Side-chain changes in a minibinder against a Colletotrichum Knr4/Smi1-like protein

The surface covered by the binder, on a Knr4/Smi1-like domain-containing protein from Colletotrichum, was formed mostly of helices and loops. The helices presented alanine, methionine and leucine side chains, while the loops mixed proline, glycine and aromatic residues with acidic ones. The binder, a minibinder of 81 residues, met this surface mainly through its strands.

Target sequence: MSGYDRDVVVNCLKRHYDLLVRMGYMEPEAVELPPAGGWSDAELRVDALRAMGRSEVVIDLLRHIPYVHENEDADPVEIYTETFPLRYLRSGRWFGGNPGEDLATTPLLDLGFAPFDGPVPADMVSLTHADEGTWWLVDTKEGEFTGARCIYPYGTDFDKNEDEVPHDQQWRAVDPVPIQAYFDKIYAQVGNLEVVPAPRSGKWEARVVEEYTEEGQFGWPDAFRREEFRQAVERTRGAAIEAGLGNDGDDEDEEMAG

Starting binder sequence: MEIILLDVRELEFTRRGNPVPILYILFRAGGEIYLLVLVFIQFDDTEMSVNIFLFKKDEDGEFDLIRYTYVLIRFDRERRR

The predicted pose of the binder on its target:
Amino acid sequence: MSGYDRDVVVNCLKRHYDLLVRMGYMEPEAVELPPAGGWSDAELRVDALRAMGRSEVVIDLLRHIPYVHENEDADPVEIYTETFPLRYLRSGRWFGGNPGEDLATTPLLDLGFAPFDGPVPADMVSLTHADEGTWWLVDTKEGEFTGARCIYPYGTDFDKNEDEVPHDQQWRAVDPVPIQAYFDKIYAQVGNLEVVPAPRSGKWEARVVEEYTEEGQFGWPDAFRREEFRQAVERTRGAAIEAGLGNDGDDEDEEMAG
Amino acid sequence: MEIILLDVRELEFTRRGNPVPILYILFRAGGEIYLLVLVFIQFDDTEMSVNIFLFKKDEDGEFDLIRYTYVLIRFDRERRR
Repeated sequence: MSGYDRDVVVNCLKRHYDLLVRMGYMEPEAVELPPAGGWSDAELRVDALRAMGRSEVVIDLLRHIPYVHENEDADPVEIYTETFPLRYLRSGRWFGGNPGEDLATTPLLDLGFAPFDGPVPADMVSLTHADEGTWWLVDTKEGEFTGARCIYPYGTDFDKNEDEVPHDQQWRAVDPVPIQAYFDKIYAQVGNLEVVPAPRSGKWEARVVEEYTEEGQFGWPDAFRREEFRQAVERTRGAAIEAGLGNDGDDEDEEMAG
Repeated sequence: MEIILLDVRELEFTRRGNPVPILYILFRAGGEIYLLVLVFIQFDDTEMSVNIFLFKKDEDGEFDLIRYTYVLIRFDRERRR
């Protein structure tokens, strides 16, 4: 197996988004595929990426990955537990933090380096942002320490106390994982319903799991009735909103019902 | 070249339970509109960083990042370790 391979990352992301589409969680139109030859300089924030010190290898990666469409009228799309895709296209915002409202806050807070206290090496880039989830920090070059063609899944399961690593290298608090292995793991976790992405509003994970299983009667994964599933989930969410369950902070003191 | 200050704002957000001051400076220079952002992160009594972002307003009214500088400041208040 060779070192960093752009197509591995691209194909793993495509496969992951295809899974979310097949599961009825995302619409096919939410996945924005690059044109032949990749996203152009008019579409990709190349000058900003260079200003932030991203290498040409990282820029080449970001030119060829799919992105998730941002819809201001809908809940943010979680692609893994509490984990959101970063969008490096000019047509979107960089997400992160909770700043004041009258500035272009997304580009400022989500400068491609949050949650770290400073810049990451030029050949690294995060594919996601998260509050309680996982930053997927991809290393496109053999690192001095690991020789890594790897990803640092930073944010939830630290292998070291963050106080034990240099404060300007906080990602080192997690052990890196080979890129293909990490994506295979999260693909399996999501497809097996061990991890279920859910809209942030409402916290409907338990109900969503019931709808996927035979108890929900829609037959995931082998006989899945996607369109019926989507309609059922939307009706369930609508009814909960009318009852006041999903709008104001998700304070559930009763057992959830399908 | 004339520099015209358009706006200055001081904001703060919380990171890991600690306040992080942010200074926003909007100005005009050479016919262009710029936004300078400084983010101050205190690591401990002896170290802090200043993350300096310079944005330029493009033809569509969006701010594009054109320069980023990271400054690490160390205060040597103690003896050797």

All structures and effects on binding described here were estimates from structure prediction, and none was measured. Each step was made on the best design so far and compared with it, and only improvements were carried forward.

The first step changed the binder's Tyr70, which lay against target Gly118 and Pro119, to isoleucine (Tyr70Ile). The predicted outcome for binding was a steep decline. The binder could no longer be placed reliably, which suggested that a short, branched side chain could not replace a flat ring on this loop.

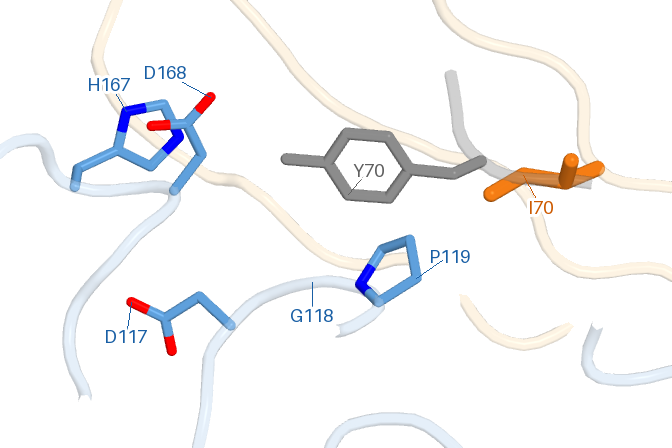
Tyr70Ile near target Gly118, Pro119 and Asp168, with the old side chain in gray, the new one in orange and target residues in blue. These views use one predicted model apiece and draw its polar contacts as dashes; a bond that most other predictions lack is treated as absent in the text.

The second step combined Leu35Met, Phe43Tyr and Phe53Leu. Binder Leu35 had no stable partner, Phe43 touched target Asp117 and His167, and Phe53 touched target Met52 and Leu111. With the starting design as the baseline, the set greatly lowered predicted affinity. The arrangement of the complex became uncertain. Either phenylalanine may have been needed for a close fit, but their effects were not separated.

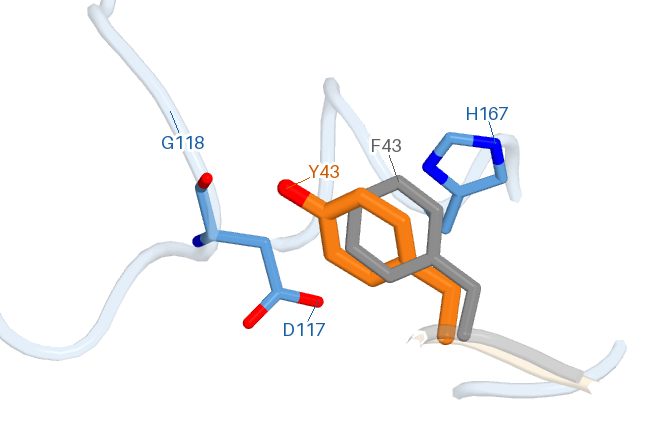
Phe43Tyr, overlaid on the earlier design's pose, beside target Asp117, Gly118 and His167.

Tyr24Phe removed the hydroxyl from a second-strand residue that rested on target Leu103. In short, binding was predicted to be worse. No dependable pose emerged. Since the ring remained, the hydroxyl presumably mattered, although it had shown no hydrogen bond to the target.

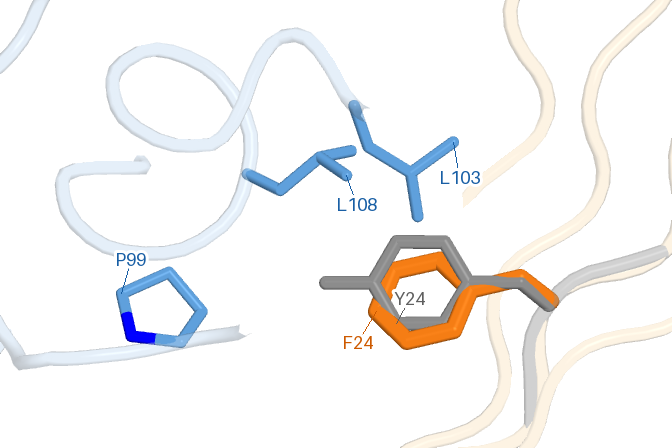
Tyr24Phe, superposed on the earlier pose, with target Pro99, Leu103 and Leu108.

Phe13Glu placed an acid on the first strand, where phenylalanine had contacted target Leu109. The computed verdict was that binding worsened sharply. The variant had no well-defined position on the target, plausibly because a carboxylate is costly to bury against leucine.

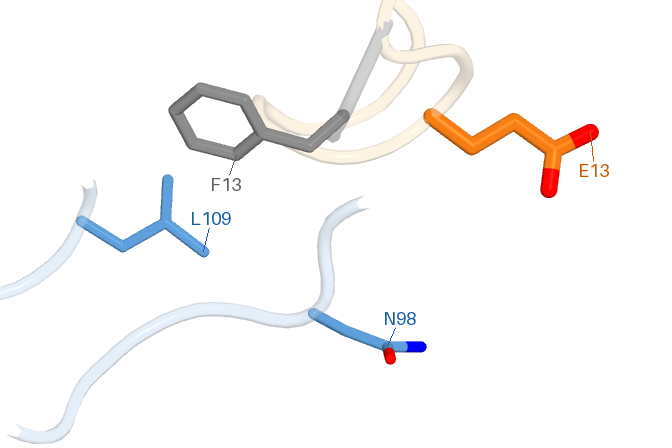
Phe13Glu, laid onto the earlier pose, near target Asn98 and Leu109.

Asp58Tyr altered a fourth-strand residue that made no lasting contact with the target. The variant was assessed as strongly beneficial to predicted binding and became the best design so far. Tyr58 made no lasting contact either, but the interface changed elsewhere. Binder Phe43 reached target Asp168, and binder Asp44 and Tyr70 formed hydrogen bonds to target His167 and Asp168, respectively. The salt bridges from binder Arg9 to target Asp102 and from binder Arg16 to target Glu162 were lost. The benefit appeared indirect, perhaps because tyrosine suits a strand better than aspartate does.

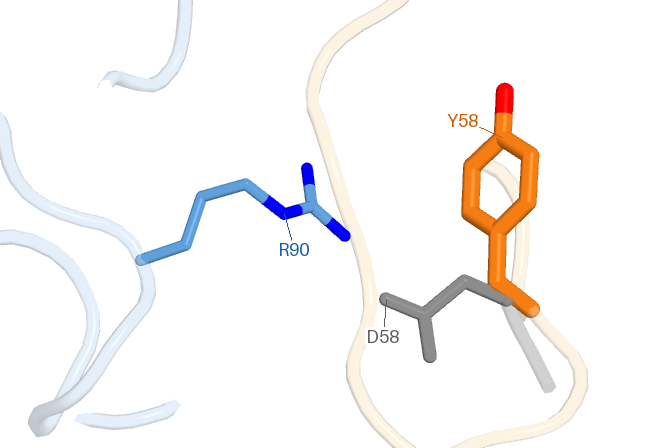
Asp58Tyr, shown with target Arg90.

The sixth step joined Leu11Phe and Arg15Tyr with the reversal Tyr58Asp, away from the contacts. Binder Leu11 had touched target Ala104, and Arg15 had lain against target Phe116 while forming a salt bridge with Asp117. Given these changes, binding was expected to be much diminished. The complex could not be modelled with confidence. Undoing the previous gain was a plausible cause, though the other changes could have contributed.

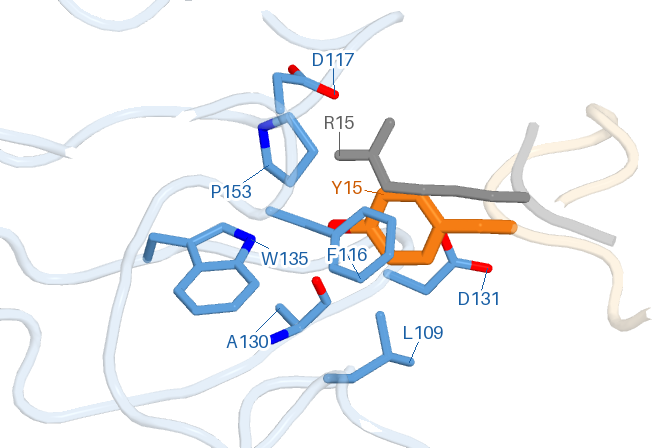
Arg15Tyr, overlaid on the earlier pose, among target Phe116, Asp117, Asp131 and Trp135.

Arg16Lys, Tyr24Asp and Phe63Tyr were then made together. Binder Arg16 had contacted target Tyr154, Tyr24 target Leu103, and Phe63 target Pro99 and Gly100. The outcome was a large fall in predicted binding. Lys16 formed a hydrogen bond to the backbone of target Pro115, while Tyr63 stayed on Pro99 and bonded through its own backbone to target Arg45. Asp24 had no stable partner. Binder Phe13 and Arg15 gained contacts, but those acquired at target His167 and Asp168 in the fifth step disappeared. That loss, or the removal of the ring from Leu103, may have outweighed the new bonds.

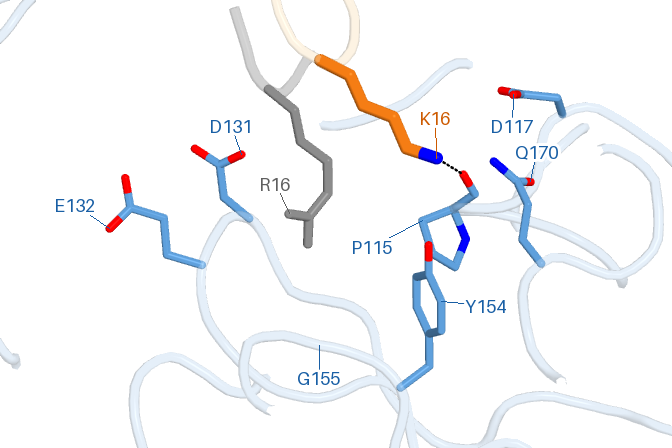
Arg16Lys with target Pro115, Asp117, Asp131 and Tyr154.

The eighth step comprised Arg16Phe, Glu47Leu and Tyr70Phe. Binder Arg16 had touched target Tyr154, Glu47 had hydrogen-bonded to target His167, and Tyr70 had covered target Gly118 and Pro119 while bonding to Asp168. Relative to the best design so far, computed affinity was far lower. No trustworthy pose was found. Neither leucine nor phenylalanine could supply those side-chain hydrogen bonds, which offered one possible explanation.

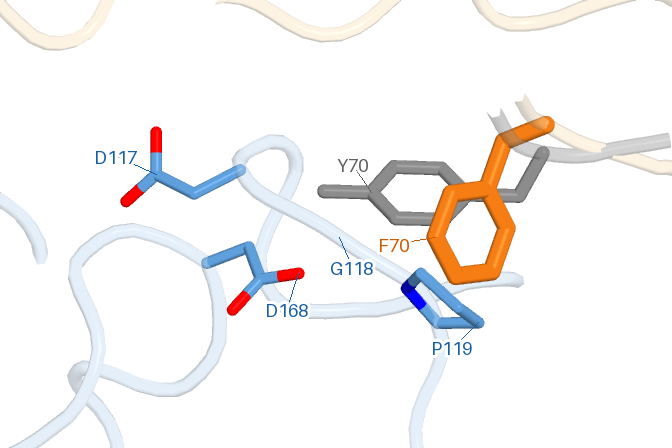
Tyr70Phe, superposed on the earlier pose, beside target Gly118, Pro119 and Asp168.

Ile41Phe, Phe63Leu and Tyr68Ser followed. Binder Ile41 had met target Phe116, Phe63 target Pro99 and Gly100, and Tyr68 target Pro119. The prediction, put briefly, was much worse binding. The binder's placement was left in doubt. Removing rings from the prolines or crowding Phe116 could each have been responsible.

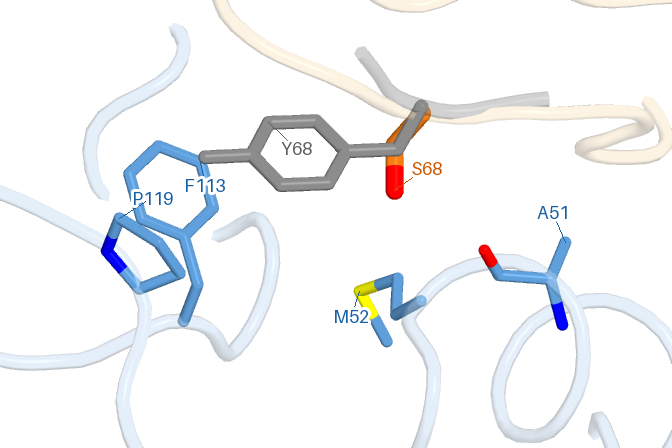
Tyr68Ser, laid onto the earlier pose, with target Met52, Phe113 and Pro119.

Phe13Lys introduced a positive charge where the binder's ring now touched target Leu109 and Phe116. Modelled binding was judged to have worsened greatly. Lys13 made no persistent contact. Target Asp117 exchanged its salt bridge with binder Arg15 for one with Arg16, which left target Tyr154. Binder Phe43 lost target Asp168, although Leu65 gained target Leu111. With both charges disfavored at position 13, the site appeared to need a nonpolar group.

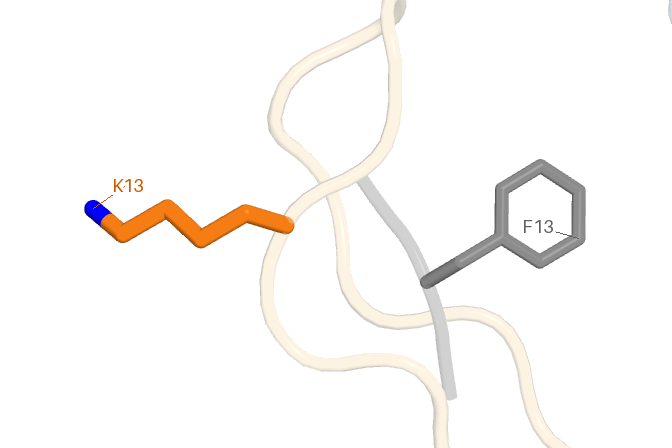
Phe13Lys, with the old binder laid onto the new pose and no target residue near enough to draw.

The eleventh step brought together Arg9Gln, Phe55Trp and Phe63Val. Binder Arg9 had leaned on target Leu103, Phe55 had no regular partner, and Phe63 had covered target Pro99 and Gly100. On evaluation, the variant was highly detrimental to predicted binding. Its docking was uncertain. Valine may have been too small or tryptophan too bulky, but no single cause could be assigned.

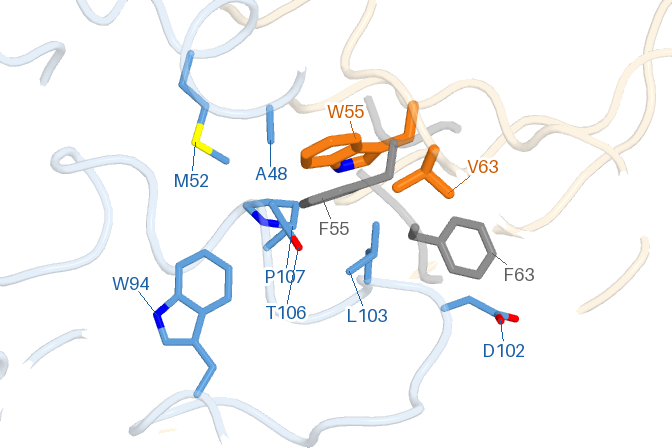
Phe63Val and Phe55Trp, shown with target Met52, Trp94, Leu103 and Pro107.

Leu65Val shortened a fifth-strand side chain that sat against the helical target residues Ala48, Ala51 and Met52. Given this change, much weaker binding was expected. No reliable complex was obtained, which suggested that, in this sequence at least, the longer reach of leucine helped to seat the binder.

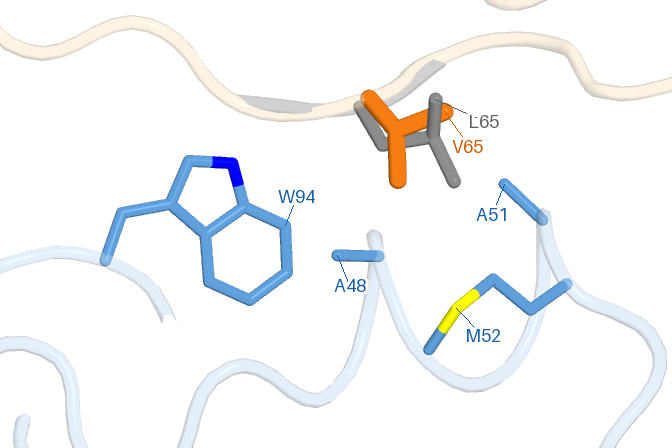
Leu65Val, overlaid on the earlier pose, against target Ala48, Ala51, Met52 and Trp94.

Phe13Leu exchanged the binder's ring at target Leu109 and Phe116 for a smaller hydrophobic group. The predicted result was a pronounced decline in binding. Leu13 lost steady contact and the binder shifted. Its Arg16 left target Tyr154 for salt bridges with Asp117 and Glu162, and its Phe43 parted from target Asp168. Hydrophobicity alone therefore seemed insufficient at position 13, where the size and flat face of phenylalanine probably mattered.

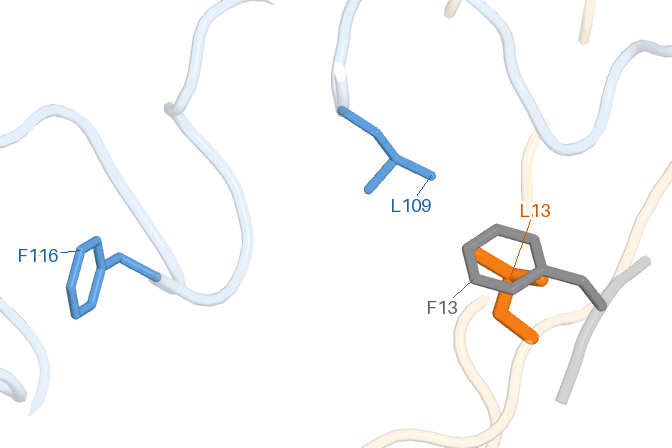
Phe13Leu beside target Leu109 and Phe116.

Arg15Tyr was next made alone, replacing the binder arginine that touched target Phe116 and paired with Asp117. Against the best design so far, it raised predicted affinity, and it was carried forward with Tyr58. Tyr15 gave up the salt bridge but kept Phe116, reached target Asp131 and Trp135, and hydrogen-bonded to the latter. Binder Arg16 also gained a hydrogen bond to the backbone of target Gly155. A ring with a polar tip apparently suited this partly aromatic, partly polar site. By inference, the loss in the sixth step had depended on the accompanying changes.

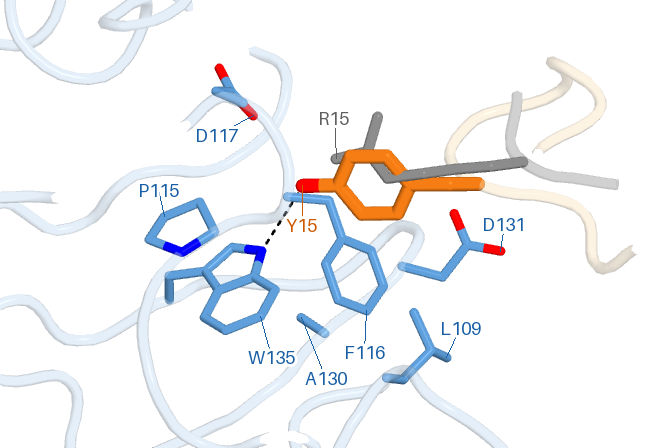
Arg15Tyr among target Phe116, Asp117, Asp131 and Trp135.

The fifteenth step combined Leu11Phe, Leu65Val and Arg79Glu. Binder Leu11 had only grazed target Leu103, Leu65 still met target Ala48, Ala51 and Met52, and Arg79 lay in a loop without a stable target partner. In sum, far poorer binding was predicted. The pose was unresolved. This agreed with the earlier result for Leu65Val, although Leu11Phe had also been part of an unfavorable set.

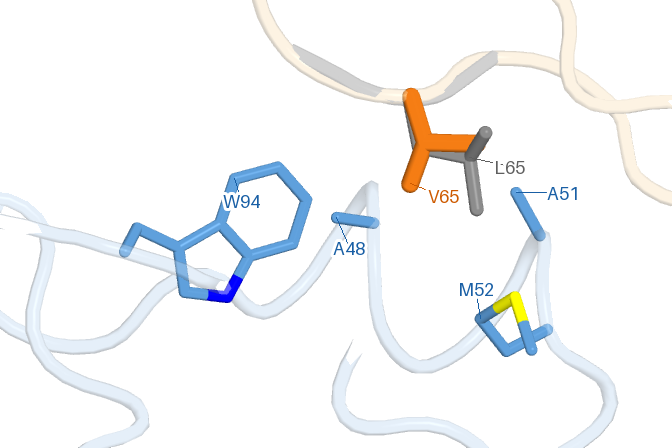
Leu65Val, superposed on the earlier pose, with target Ala48, Ala51 and Met52.

The sixteenth step combined Ser49Gly, Leu65Val and Arg67Gln. Binder Ser49 had no lasting contact, Leu65 held the same helical patch, and Arg67 brushed target Ala51. The computed verdict was improved binding, and all three changes entered the best design so far. Val65 touched Ala48 and Met52 but not Ala51, Gly49 had no steady partner, and Gln67 still only brushed Ala51. These contacts did not explain the gain. The effect of valine seemed to depend on its context, with Gly49, Gln67 or both perhaps compensating for it.

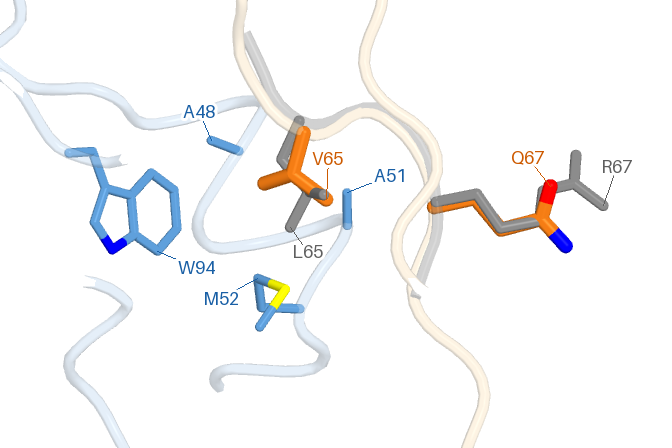
Leu65Val and Arg67Gln near target Ala48, Ala51, Met52 and Trp94.

Ile66Asn made polar a fifth-strand residue that had only marginal contact with target Ala51. The variant was rated very harmful to predicted binding. It could not be positioned with any certainty. So slight a contact hardly accounted for this, and isoleucine may instead have supported the strand, a conformation that asparagine favors less.

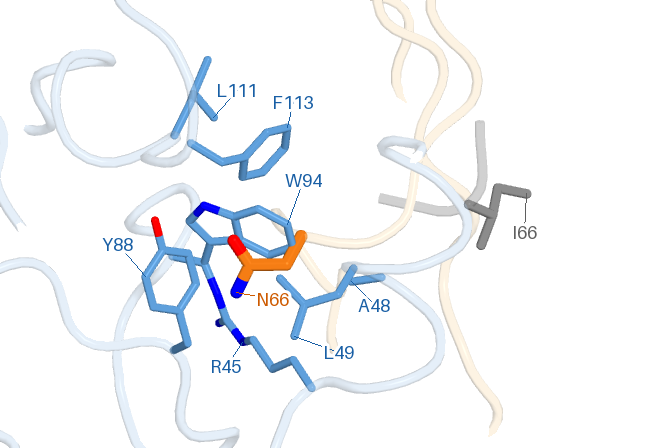
Ile66Asn, laid onto the earlier pose, with target Ala48, Leu49, Trp94 and Leu111.

Ile22Leu moved the branch point of a second-strand side chain resting on target Leu108. Given this change, binding was expected to be essentially unaltered, and isoleucine was retained. Leu22 met the same target residue, and binder Glu62 gained a hydrogen bond to the backbone of target Ser91. Either isomer apparently served at this nonpolar contact.

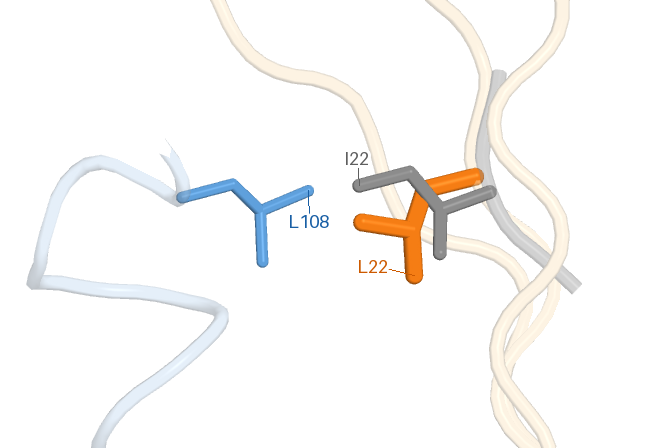
Ile22Leu against target Leu108.

The best design overall was that of the sixteenth step, carrying Arg15Tyr, Ser49Gly, Asp58Tyr, Leu65Val and Arg67Gln. It was predicted to bind far better than the starting design, and its interface was modelled with confidence.

Final binder sequence: MEIILLDVRELEFTYRGNPVPILYILFRAGGEIYLLVLVFIQFDDTEMGVNIFLFKKYEDGEFDVIQYTYVLIRFDRERRR

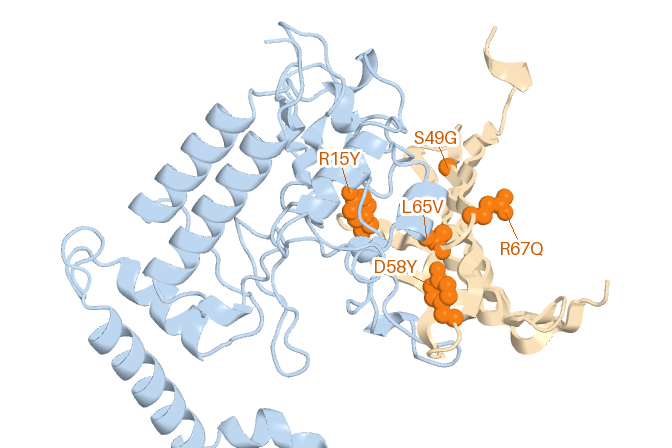
The whole final complex, with the target in pale blue, the binder in pale orange and the side chains that differ from the start as orange spheres.

Taken together, the predictions favored a binder that laid aromatic side chains over the target's leucines and loops. The clearest preferences were for phenylalanine at binder position 13, against target Pro107, Leu109 and Phe116, and for tyrosine at position 15, against target Phe116 and Trp135. Tyrosine was also preferred at position 24, on target Leu103, and at position 70, on target Gly118, Pro119 and Asp168. Binder Phe43, Phe53, Phe55, Phe63 and Tyr68 extended this aromatic surface, although they were changed only in combinations. At the polar part of the site, the favored design kept hydrogen bonds from binder Asp44 and Glu47 to target His167, and from binder Arg16 to target Asp131 and Gly155.

Aliphatic side chains sufficed elsewhere. Binder position 22 accepted isoleucine or leucine, and position 65 took leucine, with valine favored only alongside Gly49 and Gln67. Tyr58 and Ile66 were preferred despite little or no direct contact, possibly because they supported the strands. The predictions argued against a charged or smaller residue at position 13, loss of the hydroxyl at 24, loss of the ring at 70, and asparagine at 66. They also gave little reason to preserve every salt bridge, since both improvements made by a single change gave up charge pairs while gaining packing and hydrogen bonds.